# A nanobody against enoyl-CoA hydratase 1

A phenylalanine, set beside a proline in a surface loop, was the landmark of this site on enoyl-CoA hydratase 1 from Burkholderiales. Four residues of the starting nanobody gathered around it.

Target sequence: MRIIESLDELKGLVGQEVAVSDWTEITQHQVNLFAEATGDHQWIHVDVERAKRESPFGAPVAHGFLTLSLLPMLMEKALKMSDVKMGVNYGLNRVRFTAPVPVGSRVRARVKLLEMGLLPPLPSAPALTGAQMTWAVTFEREGQERPVCVAETISRRYS

Starting nanobody: EVQLLESGGGLVQPGGSLRLSCAASGFLSDEYVLSWVRQAPGKGPEWVSGIMLANGDTYYARSVKGRFTISRDNSKNTLYLQMNSLRAEDTAVYYCARYRVKLGSATLSVHIDYRGQGTLVTVSS

This is the structural model for those sequences.
Amino acid sequence: MRIIESLDELKGLVGQEVAVSDWTEITQHQVNLFAEATGDHQWIHVDVERAKRESPFGAPVAHGFLTLSLLPMLMEKALKMSDVKMGVNYGLNRVRFTAPVPVGSRVRARVKLLEMGLLPPLPSAPALTGAQMTWAVTFEREGQERPVCVAETISRRYS
Amino acid sequence: EVQLLESGGGLVQPGGSLRLSCAASGFLSDEYVLSWVRQAPGKGPEWVSGIMLANGDTYYARSVKGRFTISRDNSKNTLYLQMNSLRAEDTAVYYCARYRVKLGSATLSVHIDYRGQGTLVTVSS
Repeated sequence: MRIIESLDELKGLVGQEVAVSDWTEITQHQVNLFAEATGDHQWIHVDVERAKRESPFGAPVAHGFLTLSLLPMLMEKALKMSDVKMGVNYGLNRVRFTAPVPVGSRVRARVKLLEMGLLPPLPSAPALTGAQMTWAVTFEREGQERPVCVAETISRRYS
Repeated sequence: EVQLLESGGGLVQPGGSLRLSCAASGFLSDEYVLSWVRQAPGKGPEWVSGIMLANGDTYYARSVKGRFTISRDNSKNTLYLQMNSLRAEDTAVYYCARYRVKLGSATLSVHIDYRGQGTLVTVSS
């Protein structure tokens, strides 16, 4: 875990990789829950025996959006901003799902700070200093150096 | 029309090696996985190995991992399967197949859209 003590410290890291998360395993149970939550029950995600027999990946695979959805958890374990009072996952500029993630794989996120800028004060909390960060996020699969998902994300933090 | 043409099959002793080739003609794009699928007498088709055209990643069935190697010559649209340490249970007709795969959370579609006529591999003493 990397600890950033202020938005000013973070600003000094623009252009750099700020954190790399630990590996986490993608389980069939998680994939099944994600299928239930989203309604995407395609056989390649949830039909384990058919996927082992017929899939060109030799296993069931995670939904691309499941992998992306892990980012808040992976970031929270990789990076702590100790002076932040509140934060928002504001949006994404672009996402590409670049390789499949077979169930049982371990994945991690690499996060690079692309840019950072000040926000206008919030009317409801004018004393807080706000910043918007744009992150380049690369999701990796253990044993493969090529990414499984690349995303450009936008977060806002107030301190 | 896409055509897939397999060659290199034959009779080989247990422990031996063979190299299969698949000449692909027609349009190939990043959304395809080129694969080897085999069918033993009296059994259903079994996926063996695949190579993802988007990034070159390779995948293997558990039964062949460590013994078989898939590769591709991008300049000639030719797919290869190097089969080492062959066993009697590897006896099958081997097909080159093209899987259409759309990566993405909303619609992941996987199916064979073209398959060749196959090449017979017999592993017998």

Every structure and binding outcome here was computed, with no measured affinity behind it. Numbering runs sequentially along each chain, not by an antibody scheme.

The binder's Val33, Trp47, Tyr59 and Val101 surrounded the target's Phe57. Its CDR2 loop reached the target's Pro100 and Arg146, while CDR3 stretched from the target's Ala99 to its helical Ile44 and His45. Each mutant was made from, and compared with, the best design so far, called the current lead.

## 1. Leu103Ile and Ser105Arg

The predicted verdict on Leu103Ile with Ser105Arg was that binding worsened. In CDR3, Leu103 had rested on the target's Ala99 and Pro100, while Ser105 had no regular partner. The mutant could not be placed reliably on the target, so its contacts offered no explanation.

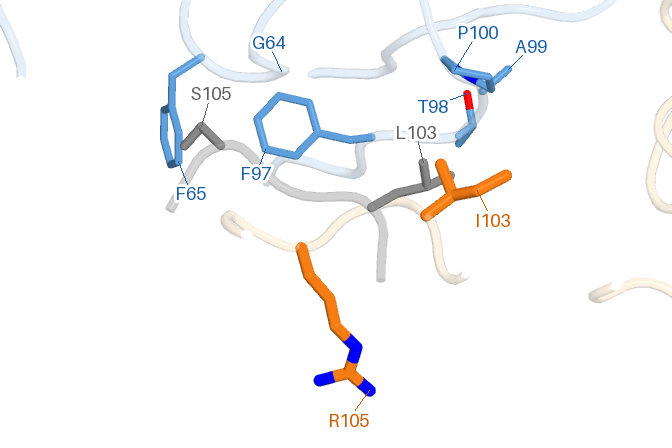
Leu103Ile and Ser105Arg near the target's Phe65, Phe97, Ala99 and Pro100, with old side chains gray, new ones orange and target residues blue. In every panel, a dashed line is a polar contact in that particular model; the text goes by what most predictions agree on, which may be fewer bonds.

## 2. Ala106Gly and Leu108Ile

For Ala106Gly with Leu108Ile, the computed call was binding sharply up. In CDR3, Ala106 had only grazed the target's Asp40, whereas Gly106 formed a main-chain hydrogen bond with the backbone of the target's Gly64. Glycine's flexibility may have allowed that approach, though the two mutations were not separated. Ile108 preserved leucine's backbone hydrogen bond to the target's Gln42 and its packing against Ile44 and His45. This mutant became the current lead.

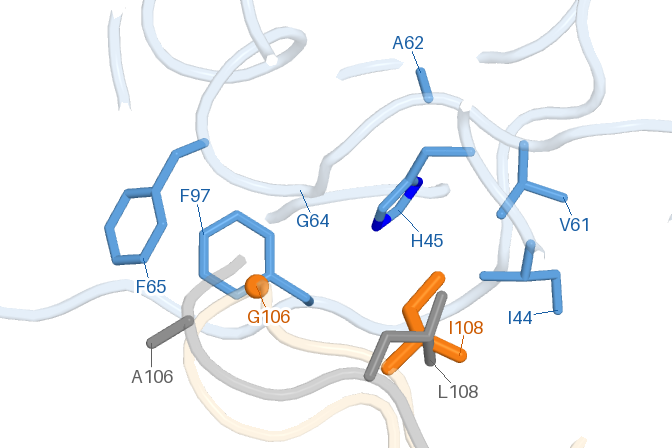
Ala106Gly and Leu108Ile beside the target's Ile44, His45, Gly64 and Phe65.

## 3. Tyr59Asn and Gly106Gln

What Tyr59Asn and Gly106Gln did was greatly reduce predicted binding. One removed an aromatic ring from the target's Phe57, and the other put a side chain where the binder's backbone had met the target's Gly64. Either could have been costly, but no dependable model of the complex emerged.

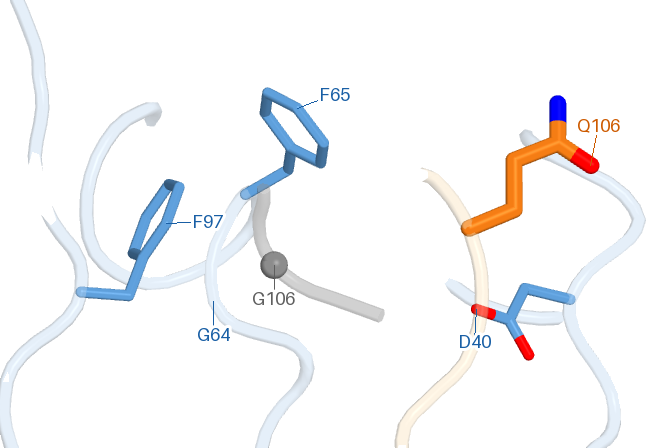
Gly106Gln, overlaid on the earlier design's pose, near the target's Asp40, Gly64, Phe65 and Phe97.

## 4. Asp57Glu and Thr107Arg

Against the current lead, Asp57Glu with Thr107Arg was predicted to give a better binder. Both original residues had made only glancing contact. In CDR2, Glu57, one methylene longer than aspartate, formed a salt bridge with the target's Arg141 and a hydrogen bond to its Gln144. In CDR3, Arg107 paired with the target's Asp40 and lay against its Gln42. The longer side chains apparently brought complementary charges within reach, and both were carried forward.

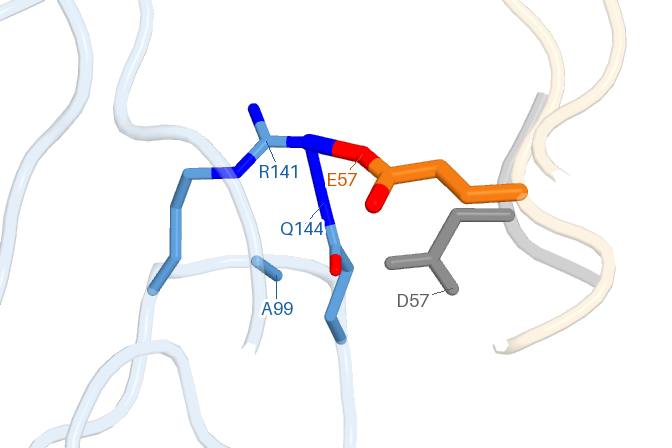
Asp57Glu with the target's Ala99, Arg141 and Gln144.

## 5. Asn55Tyr and Tyr59Phe

With Asn55Tyr and Tyr59Phe, the modelled verdict was improved binding. The binder's Asn55 had brushed the target's Ala99 and Arg146; Tyr55 packed against both and against Gln144, as suits a broad ring among long side chains. Phe59 gave up a hydroxyl but stayed on the target's Phe57. The target's Pro100 meanwhile exchanged the binder's Met52 for Leu103 as its partner. Both mutations entered the current lead.

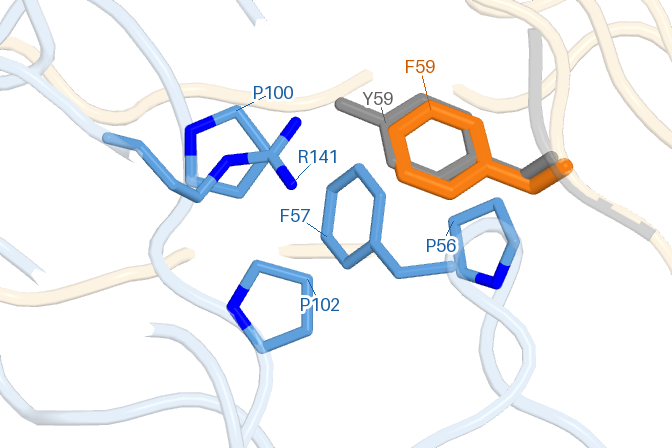
Tyr59Phe among the target's Pro56, Phe57, Pro100, Pro102 and Arg141.

## 6. Tyr55Asn and Ile108Leu

The call on the reversions Tyr55Asn and Ile108Leu was that predicted binding went down. Asn55 replaced the ring's packing with a hydrogen bond to the target's Gln144, and the binder's Glu57 lost its own bond to that residue. Leu108 retained isoleucine's contacts and added the target's Val61. Losing the ring plausibly outweighed the gains, which included a salt bridge from the binder's Asp30 to the target's Arg146.

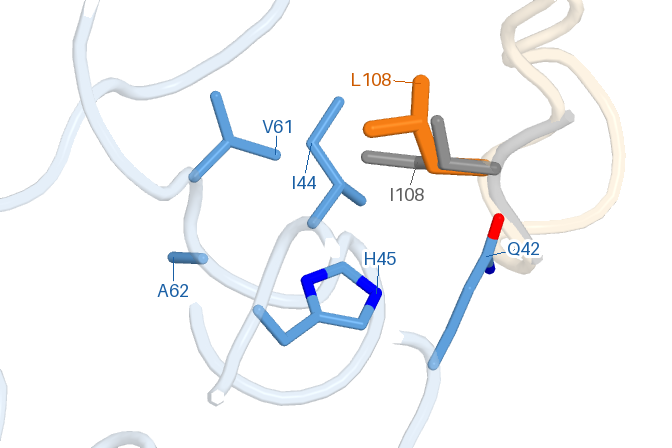
Ile108Leu beside the target's Gln42, Ile44, His45 and Val61.

## 7. Phe59Tyr and Ser105Val

The effect of Phe59Tyr with Ser105Val was to cut expected binding severely. Tyr59 still lay on the target's Phe57. Val105 packed against the target's Phe65, where serine had only skimmed Phe65 and Phe97. These contacts did not account for so large a decline.

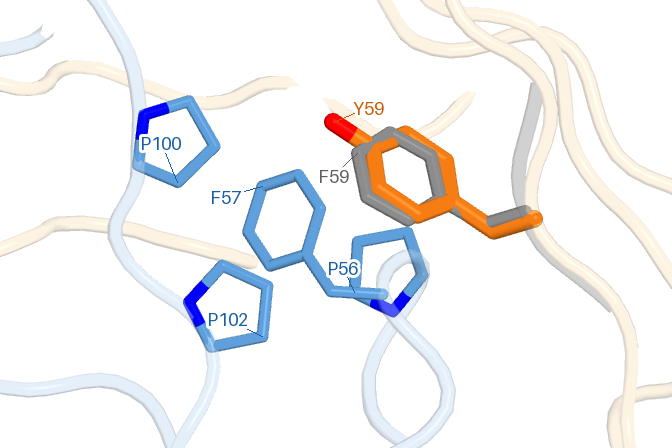
Phe59Tyr with the target's Pro56, Phe57, Pro100 and Pro102.

## 8. Phe59Ile and Ser105Lys

Relative to the current lead, Phe59Ile with Ser105Lys was predicted to leave a much poorer binder. Ile59 maintained contact with the target's Phe57, and Lys105 found no lasting partner. A branched aliphatic group may have fitted Phe57 less well than a flat ring, but the lysine could also have been responsible.

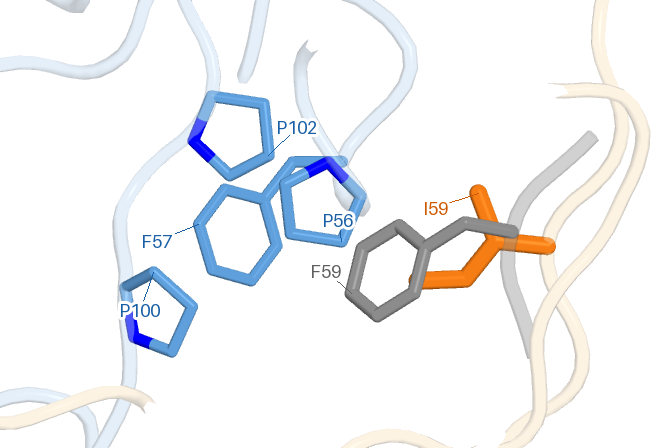
Phe59Ile near the target's Pro56, Phe57, Pro100 and Pro102.

## 9. Phe59Tyr and Ile112Met

The computed verdict on Phe59Tyr with Ile112Met was roughly steady binding, and the current lead stood. Tyr59 kept a ring on the target's Phe57, and neither residue at binder position 112 engaged the target consistently. Unless methionine masked a cost, tyrosine was tolerated at 59, which pointed to Ser105Val as the likelier liability in mutant 7.

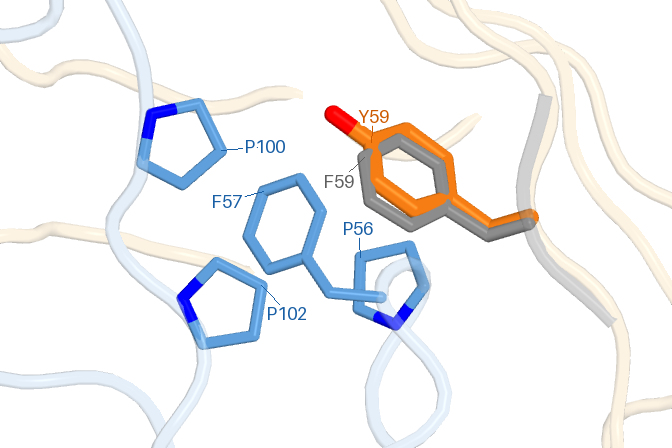
Phe59Tyr beside the target's Phe57 and its Pro56, Pro100 and Pro102.

## 10. Tyr99Gln and Leu103Phe

For Tyr99Gln with Leu103Phe, the predicted call was binding steeply down. The binder's Tyr99 had rested on the target's Pro56 and hydrogen-bonded to the backbone of its Glu54; glutamine scarcely reached either. Phe103 kept leucine's partners and added the target's Phe97. Aromatic rings pack well against proline, so the missing tyrosine was the more evident suspect.

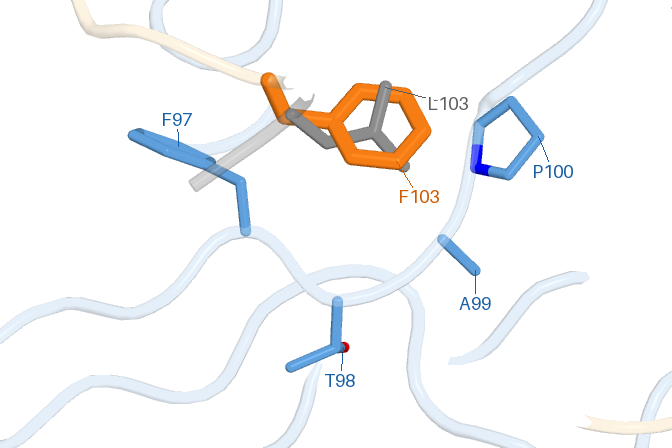
Leu103Phe alongside the target's Phe97, Thr98, Ala99 and Pro100.

## 11. Phe59Tyr and Arg107Ser

What Phe59Tyr and Arg107Ser did was reduce modelled binding. Tyr59 again met the target's Phe57, while Ser107 offered the target's Asp40 a hydrogen bond in place of a salt bridge. The binder's Ile108 also traded the target's Ile44 for Val61. Since Tyr59 had seemed tolerable, the lost charge pair was the probable cause.

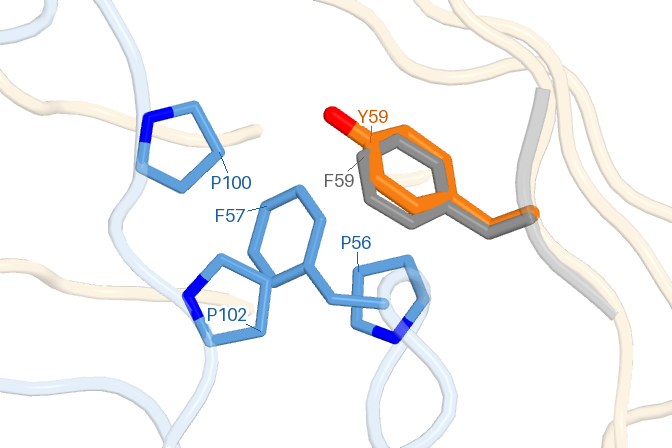
Phe59Tyr shown with Pro56, Phe57, Pro100 and Pro102 of the target.

## 12. Phe59Met and Arg107Ile

Compared with the current lead, Phe59Met with Arg107Ile was predicted to make a far poorer binder. Met59 remained on the target's Phe57, but Ile107 made only faint contact with the target's Asp40, Gln42 and Phe65. Unlike serine, isoleucine could not even hydrogen-bond to the carboxylate. That, the missing ring at 59, or both may have deepened the loss.

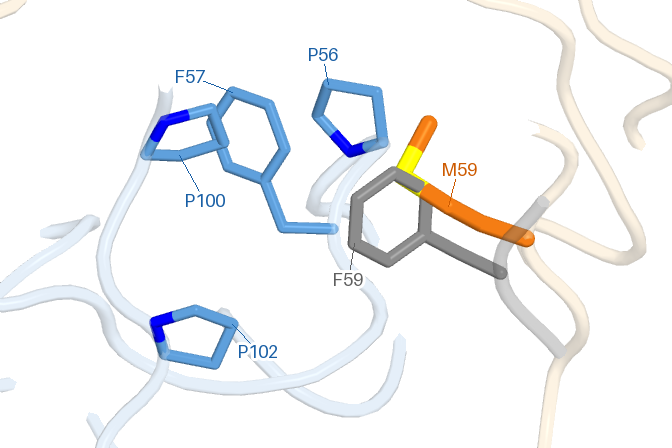
Phe59Met among the target's Pro56, Phe57, Pro100 and Pro102.

## 13. Glu57Tyr and Phe59Tyr

With Glu57Tyr and Phe59Tyr, the verdict was that predicted binding worsened greatly. The binder's Tyr57 lay against the target's Gln144 and Arg146 and hydrogen-bonded to the latter's backbone, but the salt bridge to the target's Arg141 was gone. Tyr59 kept its usual contact. The new packing appeared to be a poor substitute for the acid.

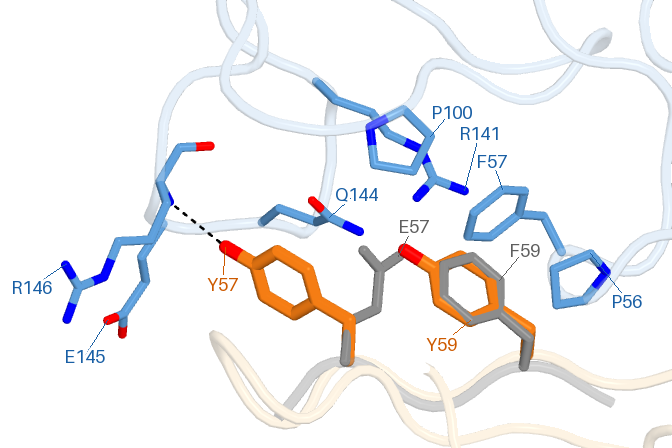
Glu57Tyr and Phe59Tyr near the target's Phe57, Arg141, Gln144 and Arg146.

## 14. Phe59Leu and Ser105Arg

The computed call for Phe59Leu with Ser105Arg was binding down. Leu59 still touched the target's Phe57, while Arg105 merely brushed the target's Phe65. Gains elsewhere, including a backbone hydrogen bond from the binder's Ala54 to the target's Arg146, did not rescue the mutant. As in mutant 8, loss of the ring could not be separated from enlargement at 105.

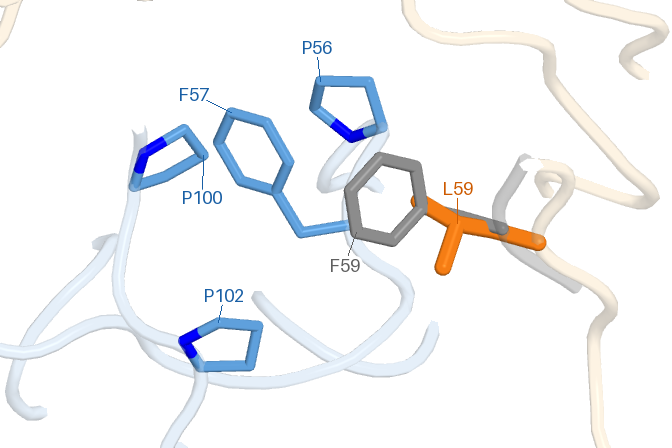
Phe59Leu with the target's Pro56, Phe57, Pro100 and Pro102.

## 15. Ser35Gly and Tyr55Arg

In essence, Ser35Gly and Tyr55Arg lowered expected binding. Gly35, in CDR1, gave up a marginal contact with the target's Pro56. Arg55 hydrogen-bonded to the target's backbone at Arg146 and Pro147 and still packed against Arg146, but left Ala99 and Gln144. As with asparagine, polar bonds seemed not to replace the tyrosine's broad coverage.

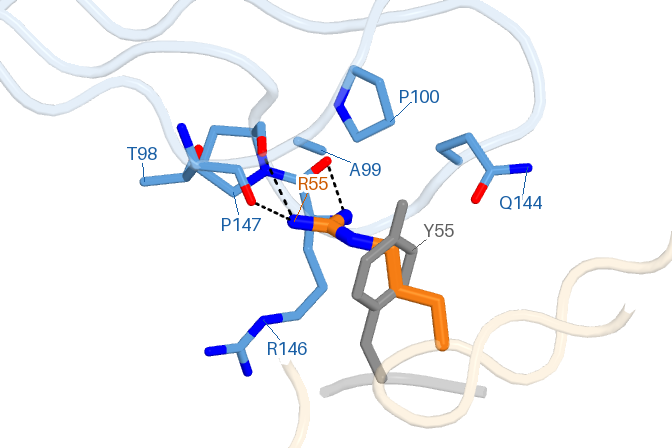
Tyr55Arg near the target's Ala99, Gln144, Arg146 and Pro147.

## 16. Tyr99Asn and Leu103Ile

Against the current lead, Tyr99Asn with Leu103Ile was predicted to yield a much weaker binder. Asn99 touched the target's Pro56 but lacked the hydrogen bond to its Glu54. Ile103 shifted from the target's Pro100 toward Phe97 and Thr98. The Glu54 bond had lapsed without evident harm in mutants 2 and 9, so the missing ring or the altered branching at 103 was a better explanation.

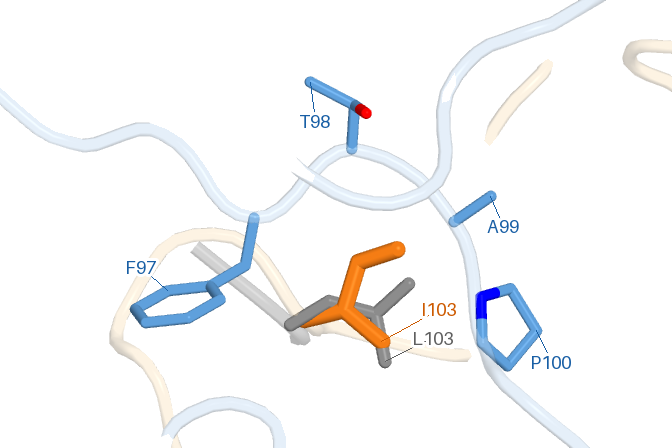
Leu103Ile beside the target's Phe97, Thr98, Ala99 and Pro100.

## 17. Tyr99Arg and Arg107Met

The modelled verdict on Tyr99Arg with Arg107Met was far worse binding. The pair removed both the ring on the target's Pro56 and the charge facing its Asp40. No trustworthy placement was obtained, leaving the new side chains' contacts unknown.

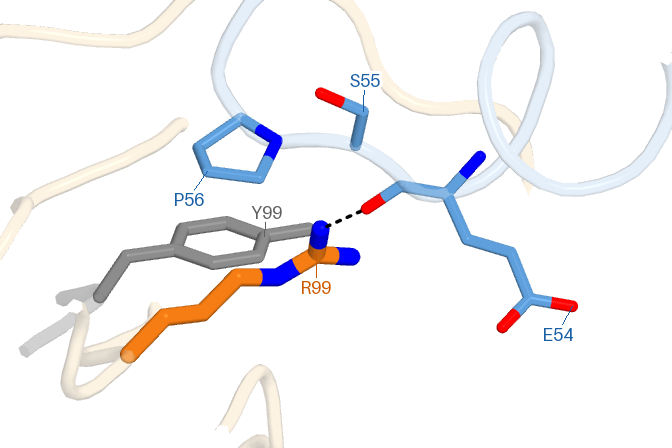
Tyr99Arg with the target's Glu54, Ser55 and Pro56.

## The final design

Mutant 5 was the best overall, carrying Asn55Tyr, Asp57Glu, Tyr59Phe, Ala106Gly, Thr107Arg and Leu108Ile. It was predicted to bind far better than the starting nanobody, and its interface was modelled with moderate confidence.

Final sequence: EVQLLESGGGLVQPGGSLRLSCAASGFLSDEYVLSWVRQAPGKGPEWVSGIMLAYGETFYARSVKGRFTISRDNSKNTLYLQMNSLRAEDTAVYYCARYRVKLGSGRISVHIDYRGQGTLVTVSS

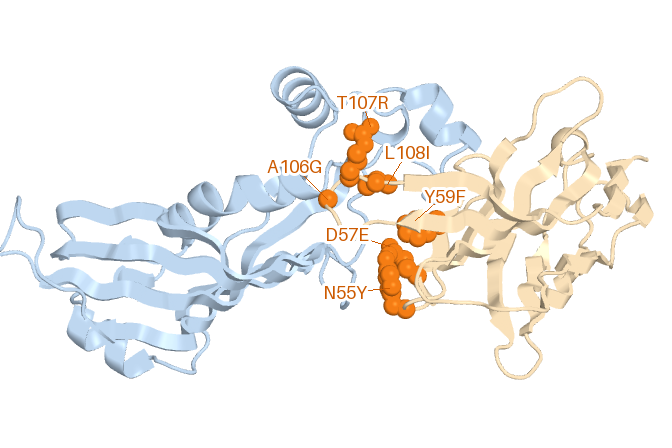
The whole final complex, with the target pale blue, the binder pale orange and side chains that differ from the start as orange spheres.

## What the target asked of a binder

Because mutations came in pairs, preferences at single positions remained inferences. The predictions favored a nonpolar cradle for the target's Pro56 and Phe57, built from the binder's Val33, Trp47, Val101 and Val110, with tyrosine at 99 and phenylalanine, or probably tyrosine, at 59. Beside it, the binder's Ile108 covered the target's Ile44 and His45, and Leu103 covered the target's Ala99 and Pro100.

Around that core, they favored glutamate at binder position 57 for the target's Arg141, arginine at 107 for its Asp40, and tyrosine at 55 across its Ala99, Gln144 and Arg146. Small residues suited binder positions 105 and 106, although the glycine's backbone bond was not a steady feature of the final model. The changes to avoid were enlarging those two residues, giving up either salt bridge, and replacing the rings at 55, 59 or 99, even when the mutant gained other contacts.